The target is a STAS domain protein from Enterobacteriaceae. Its binding site combines a largely hydrophobic helical surface with neighboring loops rich in polar and charged side chains.

Target sequence: MTPQLTWTREADTLVLAGELDQDVLAPLWDARVEAMNGVTRIDLSQISRVDTGGLALLAHLVNQAKKQGNAVSLSGVNDKVYALAQLYNLPEDVLPRM

The binder is an antibody Fv with a heavy chain (HC) and a light chain (LC).

Starting design: VH: EVQLQQSGPVLVKPGASVKISCKASGYTFTDFNMHWVRQSNGKSLEWIGRINPESGSTSYKHNFKDKASLTVDKSSSTAYMELHSLTSEDSAVYYCARSDWAYWGQGTTLTVSS VL: QAVVTQESALTTSPGETVTLTCRSSTGAEINPPALNWVQEKPDHLFTGLIAGTFIRLPGVPARFSGSLIGDKAALTITGAQTEDEAIYFCALLFKRVWVFGGGTKLTVL

In silico complex, binder last:
Amino acid sequence: MTPQLTWTREADTLVLAGELDQDVLAPLWDARVEAMNGVTRIDLSQISRVDTGGLALLAHLVNQAKKQGNAVSLSGVNDKVYALAQLYNLPEDVLPRM
Amino acid sequence: EVQLQQSGPVLVKPGASVKISCKASGYTFTDFNMHWVRQSNGKSLEWIGRINPESGSTSYKHNFKDKASLTVDKSSSTAYMELHSLTSEDSAVYYCARSDWAYWGQGTTLTVSS
Amino acid sequence: QAVVTQESALTTSPGETVTLTCRSSTGAEINPPALNWVQEKPDHLFTGLIAGTFIRLPGVPARFSGSLIGDKAALTITGAQTEDEAIYFCALLFKRVWVFGGGTKLTVL
Repeated sequence: MTPQLTWTREADTLVLAGELDQDVLAPLWDARVEAMNGVTRIDLSQISRVDTGGLALLAHLVNQAKKQGNAVSLSGVNDKVYALAQLYNLPEDVLPRM
Repeated sequence: EVQLQQSGPVLVKPGASVKISCKASGYTFTDFNMHWVRQSNGKSLEWIGRINPESGSTSYKHNFKDKASLTVDKSSSTAYMELHSLTSEDSAVYYCARSDWAYWGQGTTLTVSS
Repeated sequence: QAVVTQESALTTSPGETVTLTCRSSTGAEINPPALNWVQEKPDHLFTGLIAGTFIRLPGVPARFSGSLIGDKAALTITGAQTEDEAIYFCALLFKRVWVFGGGTKLTVL
């Protein structure tokens, strides 16, 4: 089966691709400590779908990085991600945008 | 305003098949998965499965794999669940719900009676 | 086979703070981004309250908040209102299977 959510590491950037929704996020959640080690940026430019669980995952990943001593920001935020973040009143300190 | 409008109540005999519809409005139908859930005895909720309306990809709880078939019609923004080989144990209220669980249909009462 | 446990019933009074909890009783780890709270009102009126542990869904009053307390999911109503009398379900994703708790009947007297 082709993974519906994938992630790759490019230097200090975690690049996410595919669907960022509640049904497919579990593998990244399970890998969060290793995936976020040394990460200062999460790149969303290749995300095709997002729901509230996907936004929640991003918030939890940002918090995980803070626990590991890093400040993280989001890049590649498309109109869908931006609209959902505004609709749910998610502030900058929860989802730090570049 | 997001709405999920389900088809009306159904009374059938054991062994029958039924198809329940869920028409979505107020959002882009293909942006979210659609779930199906049933409520038996007016209390417990049991997840049946979900469909990705964009790809048609489905996932089912093990015990519903041969009981339910999920489809969509993108042109009418409508999700369908067909239930097969019905028994009295399938009598319940069936719901569609959007993947973030924010919005639910009004429910479809299925009664299987001999 | 995961089992999700909630209090069967709780009673509170208008203006009080009440916390409902939800946990896996089989020891399976909760997946916070896929932890949701749903309200059922009469007759079979279901609406989502909280998604991803803490995100308040559109139109949900600010008195509702979600969190994690140890191994439990928590829904807190700060300043309960009489219209909050309802049944509250949590929904958790275990691998690829969604599992609902048995529901908590909240009475507001």

All structures and binding outcomes here come from computation, not measurement. Numbering is sequential along each chain. Binder residues carry HC or LC, and unlabelled residues belong to the target. Each variant is compared with the parent, the best design so far.

## Variant 1: LC positions 34 and 36

Should we expect LC A34Q and LC N36L together to boost binding?

Result: No, expect a decline. LC Ala34 in CDR-L1 only grazes Gln22, whereas glutamine hydrogen-bonds to its backbone and rests against Leu25. However, leucine cannot make the hydrogen bond from LC Asn36 to Gln22, and LC Pro33 loses its backbone bond to the same residue. These losses may outweigh the gains, though neither swap is tested alone.

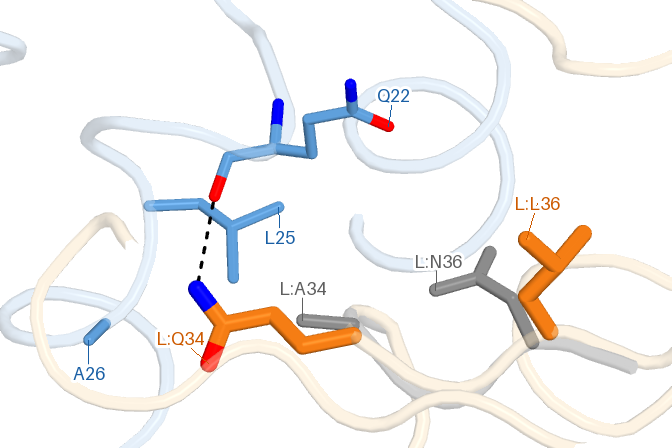
LC A34Q and LC N36L near Gln22, Leu25 and Ala26, with old side chains gray, new ones orange and target residues blue. These views use one predicted model apiece and draw its polar contacts as dashes; the text goes by what most predictions agree on, which may be fewer bonds.

## Variant 2: HC position 54

What does HC E54H do to predicted affinity?

Result: It leaves it about the same. HC Glu54 in CDR-H2 lies near Glu19, another negative charge. Histidine removes that pairing but finds no lasting contact, suggesting that the repulsion costs little. The starting design remains the parent.

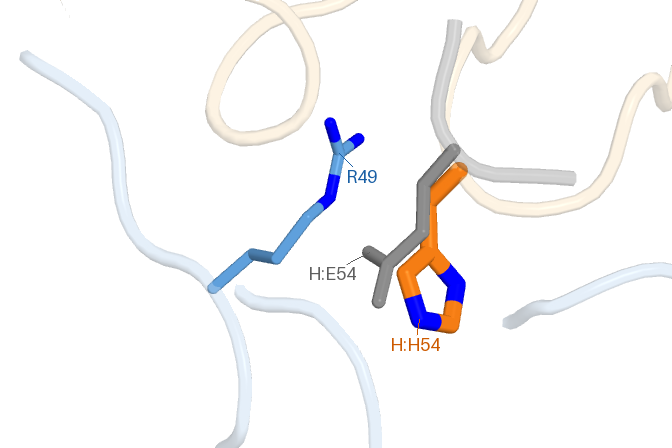
HC E54H shown with Arg49.

## Variant 3: HC position 35

Could HC H35Y strengthen binding?

Result: No, predicted binding stays about level. HC His35 in CDR-H1 scarcely reaches Asp23, while the longer tyrosine leans on it and forms a hydrogen bond. That bond may only repay the cost of displacing water from the carboxylate.

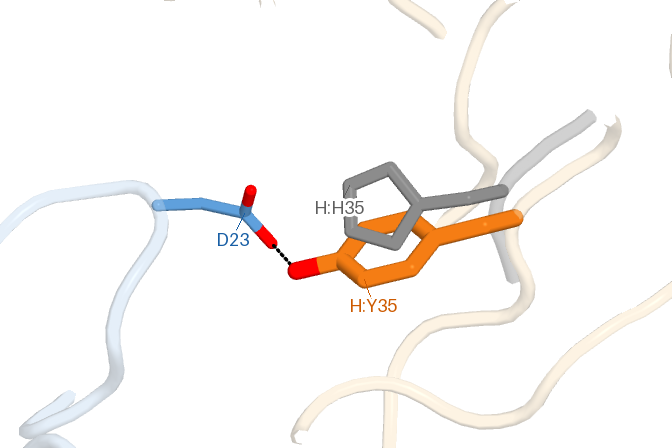
HC H35Y beside Asp23.

## Variant 4: HC position 101

Should we expect a boost from HC W101E?

Result: No, expect little change. HC Trp101 in CDR-H3 only brushes Gln22, and glutamate makes no stable contact. LC Leu93 also loses touch with Asp23. Despite its size, this tryptophan appears to contribute little to the interface.

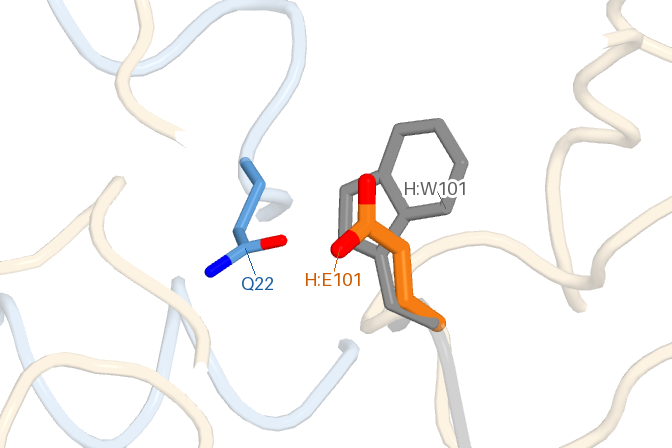
HC W101E shown with Gln22.

## Variant 5: LC position 57

How does LC L57S affect affinity for the target?

Result: Predicted affinity hardly moves. LC Leu57 in CDR-L2 lies against Thr52 and Tyr88, while the small serine only skims Tyr88. LC Phe54 loses Ala56, but HC Asp100 gains a hydrogen bond to Tyr88, which may compensate.

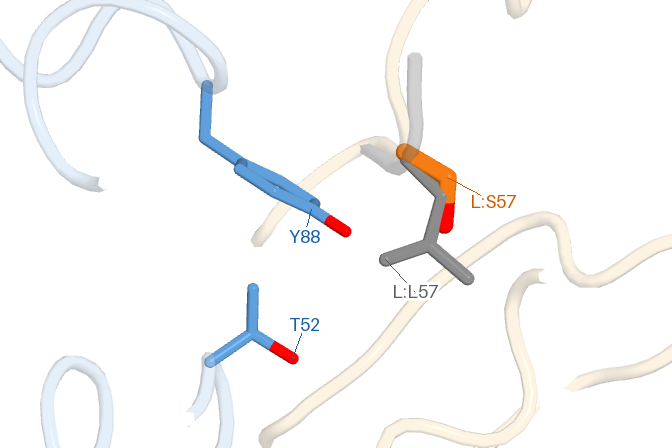
LC L57S near Thr52 and Tyr88.

## Variant 6: HC position 99

Could HC S99V improve binding?

Result: No, binding likely stays level. HC Ser99 in CDR-H3 hydrogen-bonds to Asp51. Valine has no hydroxyl and simply rests against that residue, so the serine's bond seems dispensable.

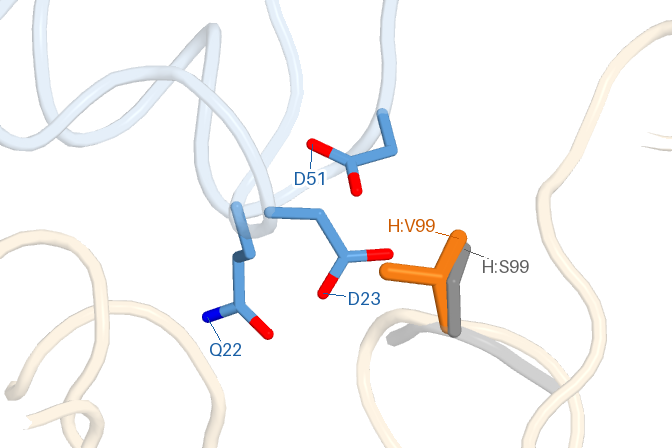
HC S99V with Gln22, Asp23 and Asp51.

## Variant 7: LC position 33

Should we expect LC P33F to boost binding?

Result: Yes, a boost is predicted, and this variant becomes the parent. LC Pro33 in CDR-L1 sits against Leu25, Trp29, Ala56, Leu57 and His60, with a backbone hydrogen bond to Gln22. Phenylalanine gives up that bond and His60, keeps the rest and reaches Ala26. Its broad ring plausibly fills this hydrophobic patch more completely.

Other contacts rearrange too. LC Asn36 loses its bond to Gln22, while HC Arg50 gains a salt bridge to Asp23, and HC Asn33 and HC Asp100 gain hydrogen bonds to Asp21 and Tyr88, respectively.

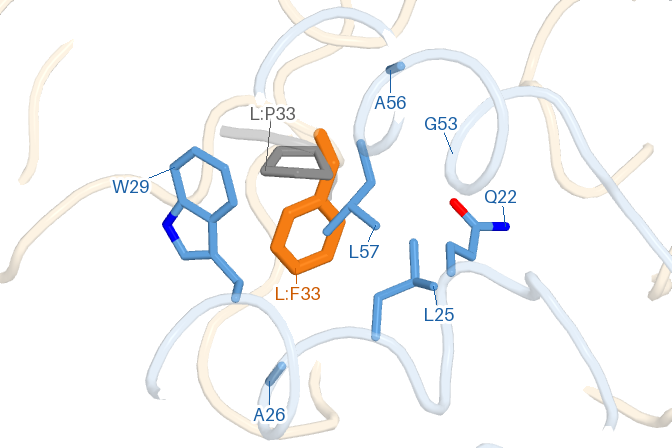
LC P33F among Gln22, Leu25, Ala26, Trp29, Gly53, Ala56 and Leu57.

## Variant 8: HC position 31 and LC position 54

What do HC D31E and LC F54T together do to affinity?

Result: They sharply reduce predicted affinity. In this parent, HC Asp31 in CDR-H1 has only glancing contact with Arg49 and Val50. Glutamate adds a backbone hydrogen bond to Arg49 and a salt bridge to Lys80. Meanwhile, LC Phe54 in CDR-L2 covers Ala59, His60 and Val94, and threonine keeps none of these contacts. Losing the ring is a plausible cause, but the swaps are not separated, and the bridge from HC Arg50 to Asp23 also disappears.

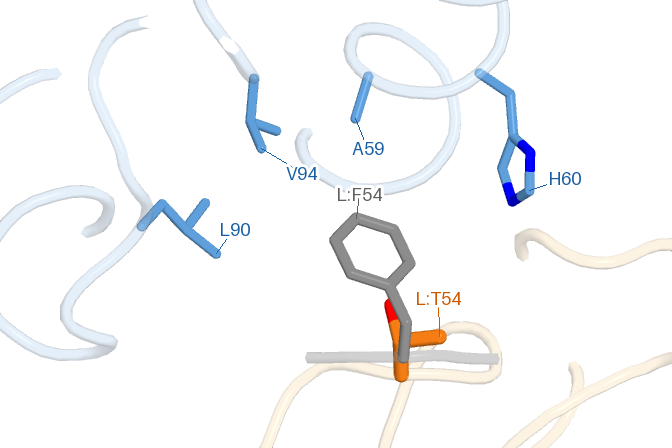
LC F54T near Ala59, His60, Leu90 and Val94.

## Variant 9: HC position 54

Could HC E54Q tighten binding?

Result: No, binding is expected to stay about level. HC Glu54 now forms a salt bridge with Arg49 while still lying near Glu19. Neutral glutamine removes both attraction and repulsion, which may cancel. As with histidine earlier, this position seems to matter little.

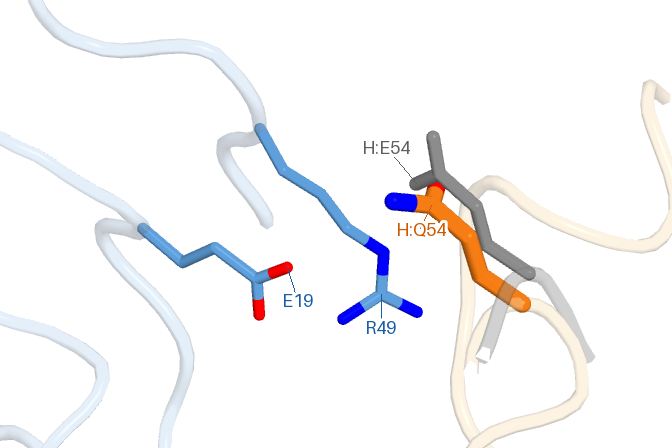
HC E54Q with Glu19 and Arg49.

## Variant 10: LC position 52

Should we expect stronger binding from LC G52P?

Result: No, expect a large decline. LC Gly52 in CDR-L2 hydrogen-bonds to His60 through its backbone. Proline instead touches Thr52, Gly53 and Ala56, and nearby LC Phe54 comes away from Ala59 and His60. The loop may need glycine's small size or backbone freedom to sit properly.

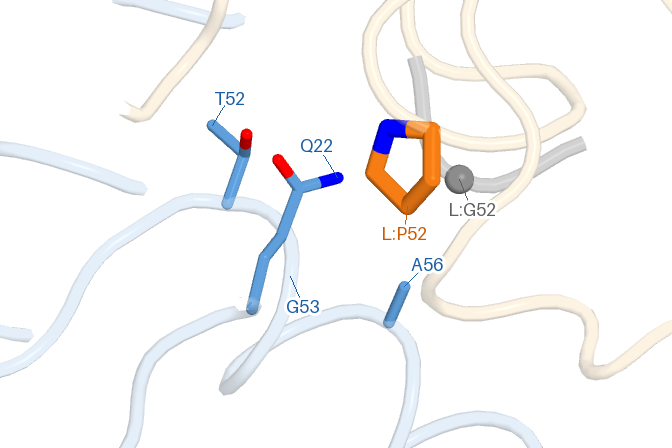
LC G52P near Gln22, Thr52, Gly53 and Ala56.

## Variant 11: LC position 55

What does LC I55V do to predicted affinity?

Result: It reduces it. LC Ile55 in CDR-L2 nestles among Ala56, Tyr88 and Leu90. Valine, one carbon smaller, retains only Tyr88, and LC Phe33 also loses Ala56. The extra reach of isoleucine seems necessary to fill this hydrophobic space.

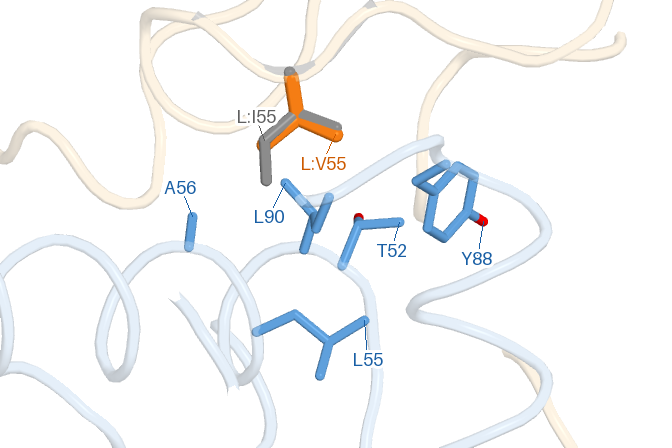
LC I55V with Thr52, Leu55, Ala56, Tyr88 and Leu90.

## Variant 12: LC position 33

Could LC F33I boost binding?

Result: No, it likely weakens binding greatly. Isoleucine keeps the phenylalanine's contacts with Leu25, Trp29, Ala56 and Leu57 and restores the backbone bond to Gln22. Like proline, though, it misses Ala26, and LC Phe54 slips off His60 and Val94. Hydrophobicity alone appears insufficient, with the ring's size and flat shape probably mattering too.

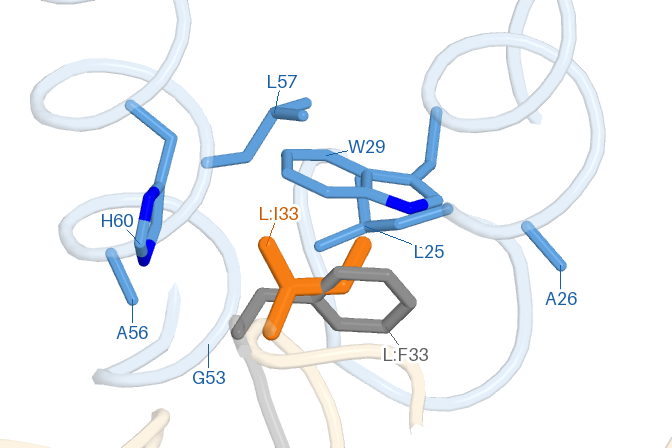
LC F33I among Leu25, Ala26, Trp29, Gly53, Ala56, Leu57 and His60.

## Variant 13: LC position 52

Should we expect LC G52R to improve binding?

Result: No, a steep decline is predicted. Arginine touches and hydrogen-bonds to Thr52, but the glycine's backbone bond to His60 is gone and the binder settles in a different position. HC Arg50 loses its bridge to Asp23, and HC Asp100 its bond to Tyr88. Since proline also fares badly, there may be little room for a side chain here.

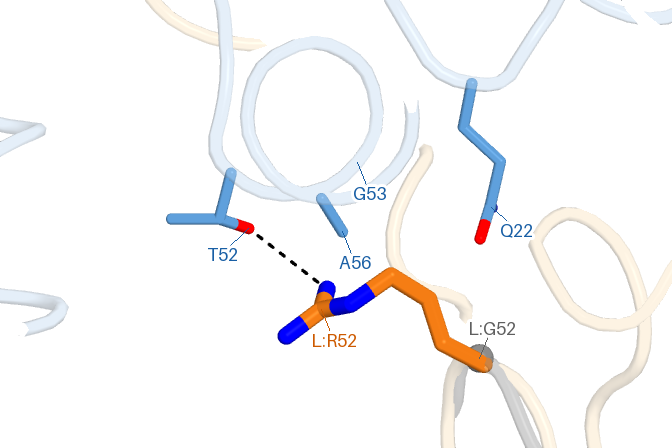
LC G52R near Gln22, Thr52, Gly53 and Ala56, with the old binder overlaid on the new pose.

## Variant 14: HC position 100

What effect does HC D100H have on affinity?

Result: It lowers predicted affinity substantially. HC Asp100 in CDR-H3 rests on Thr52 and hydrogen-bonds to Tyr88. Histidine keeps Thr52, touches Gln22 and bonds to Asp51 instead of Tyr88. A compact carboxylate is a good acceptor for a tyrosine hydroxyl, and the new contacts apparently cannot replace that fit.

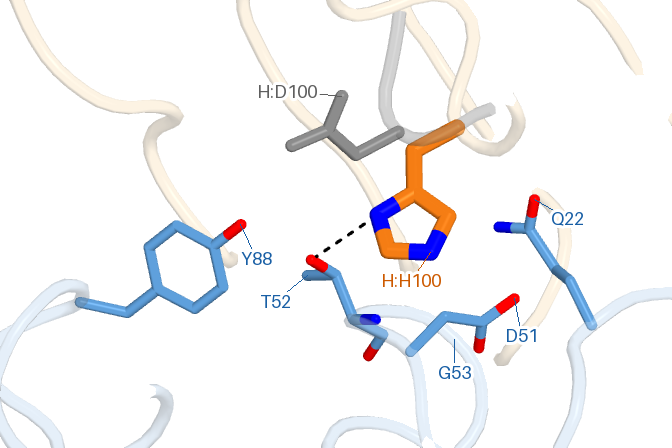
HC D100H with Gln22, Asp51, Thr52, Gly53 and Tyr88.

## Variant 15: HC position 99

Could HC S99F strengthen binding?

Result: No, it likely causes a large drop. In this parent, HC Ser99 makes a backbone hydrogen bond to Gln22. Phenylalanine loses it and presses against Asp51 and Thr52. The smaller valine is tolerated in the starting design, so the trouble may be a bulky, rigid ring covering polar groups it cannot satisfy.

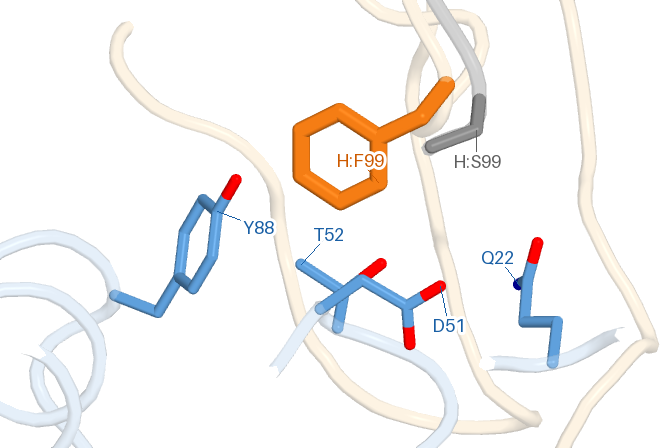
HC S99F near Gln22, Asp51, Thr52 and Tyr88.

## Variant 16: LC position 98

Should we expect a gain from LC W98Y?

Result: Yes, a gain is predicted, and this variant becomes the parent, keeping LC Phe33. Tryptophan and tyrosine at this CDR-L3 position both lie against Gln22, so the direct contact does not explain the difference. The smaller ring may let its neighbors settle: HC Arg50 gains a salt bridge to Asp21, and LC Arg96 comes into contact with Asp23.

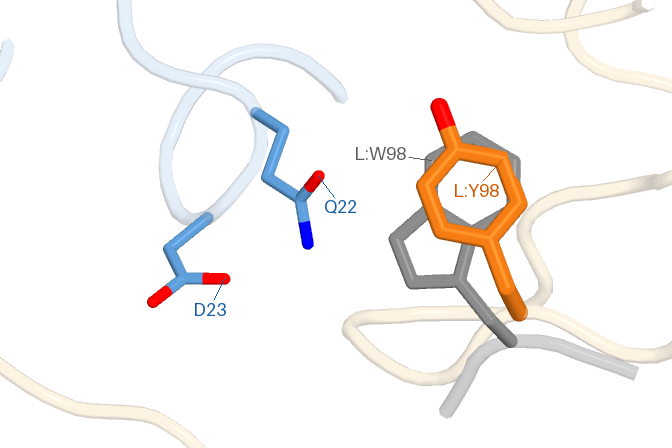
LC W98Y beside Gln22 and Asp23.

## Variant 17: LC position 93

What does LC L93F do to affinity?

Result: Predicted affinity stays about the same. LC Leu93 in CDR-L3 only grazes Gln22, while phenylalanine lies against Gln22 and Asp23. LC Tyr98 also gains a hydrogen bond to Gln22. Extra nonpolar surface probably earns little against such polar partners, and the swap is not kept.

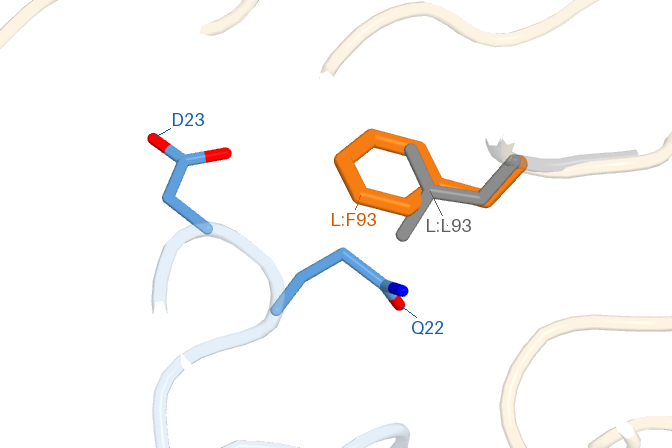
LC L93F beside Gln22 and Asp23.

## Variant 18: HC positions 33 and 99

Could HC N33D and HC S99E together boost binding?

Result: Yes, they likely do, and both are kept. HC Asn33 in CDR-H1 hydrogen-bonds to Asp21 and Arg49, whereas aspartate forms a salt bridge with Arg49. HC Ser99 has no lasting contact in this parent, but glutamate lies along Asp51 and Thr52 and hydrogen-bonds to both the backbone and side chain of Thr52. Unlike phenylalanine, it is flexible and can satisfy polar groups.

The new acids sit near like charges, Asp21 and Asp51, and HC Glu54 loses its bridge to Arg49. The gains seem to outweigh these costs, but neither swap can be credited alone.

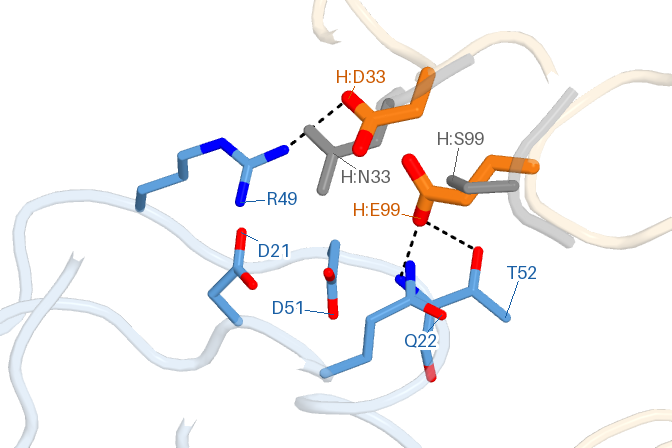
HC N33D and HC S99E with Asp21, Gln22, Arg49, Asp51 and Thr52.

## What this target wants

The best design is variant 18, which carries LC P33F, LC W98Y, HC N33D and HC S99E. It is predicted to bind far better than the start, with a confidently modelled interface.

Final design: VH: EVQLQQSGPVLVKPGASVKISCKASGYTFTDFDMHWVRQSNGKSLEWIGRINPESGSTSYKHNFKDKASLTVDKSSSTAYMELHSLTSEDSAVYYCAREDWAYWGQGTTLTVSS VL: QAVVTQESALTTSPGETVTLTCRSSTGAEINPFALNWVQEKPDHLFTGLIAGTFIRLPGVPARFSGSLIGDKAALTITGAQTEDEAIYFCALLFKRVYVFGGGTKLTVL

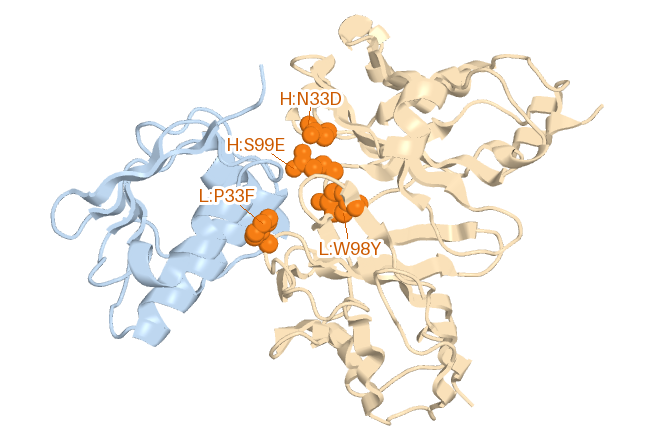
The final complex, with the target pale blue, the binder pale orange and side chains that differ from the start as orange spheres.

On the helices, the predictions favor well-fitted hydrophobic side chains: an aromatic ring at LC 33 against Leu25, Ala26, Trp29, Ala56 and Leu57, and isoleucine at LC 55 among Ala56, Tyr88 and Leu90. LC Phe54 over Ala59, His60 and Val94 also looks worth keeping, though it is only tested in a pair. LC 52 does best as glycine.

Around the loops, they favor polar partners: HC Asp100 for Tyr88, LC Tyr98 beside Gln22, and the combination of HC Asp33 for Arg49 with HC Glu99 for Thr52. HC Arg50 and LC Arg96, never swapped, supply positive charge to the Asp21 and Asp23 region. The swaps tried at HC 35, 54 and 101 and LC 57 and 93 make little predicted difference.

The predictions argue against shrinking the hydrophobic anchors, putting proline or arginine at LC 52, and crowding Asp51 and Thr52 with rings at HC 99 or 100.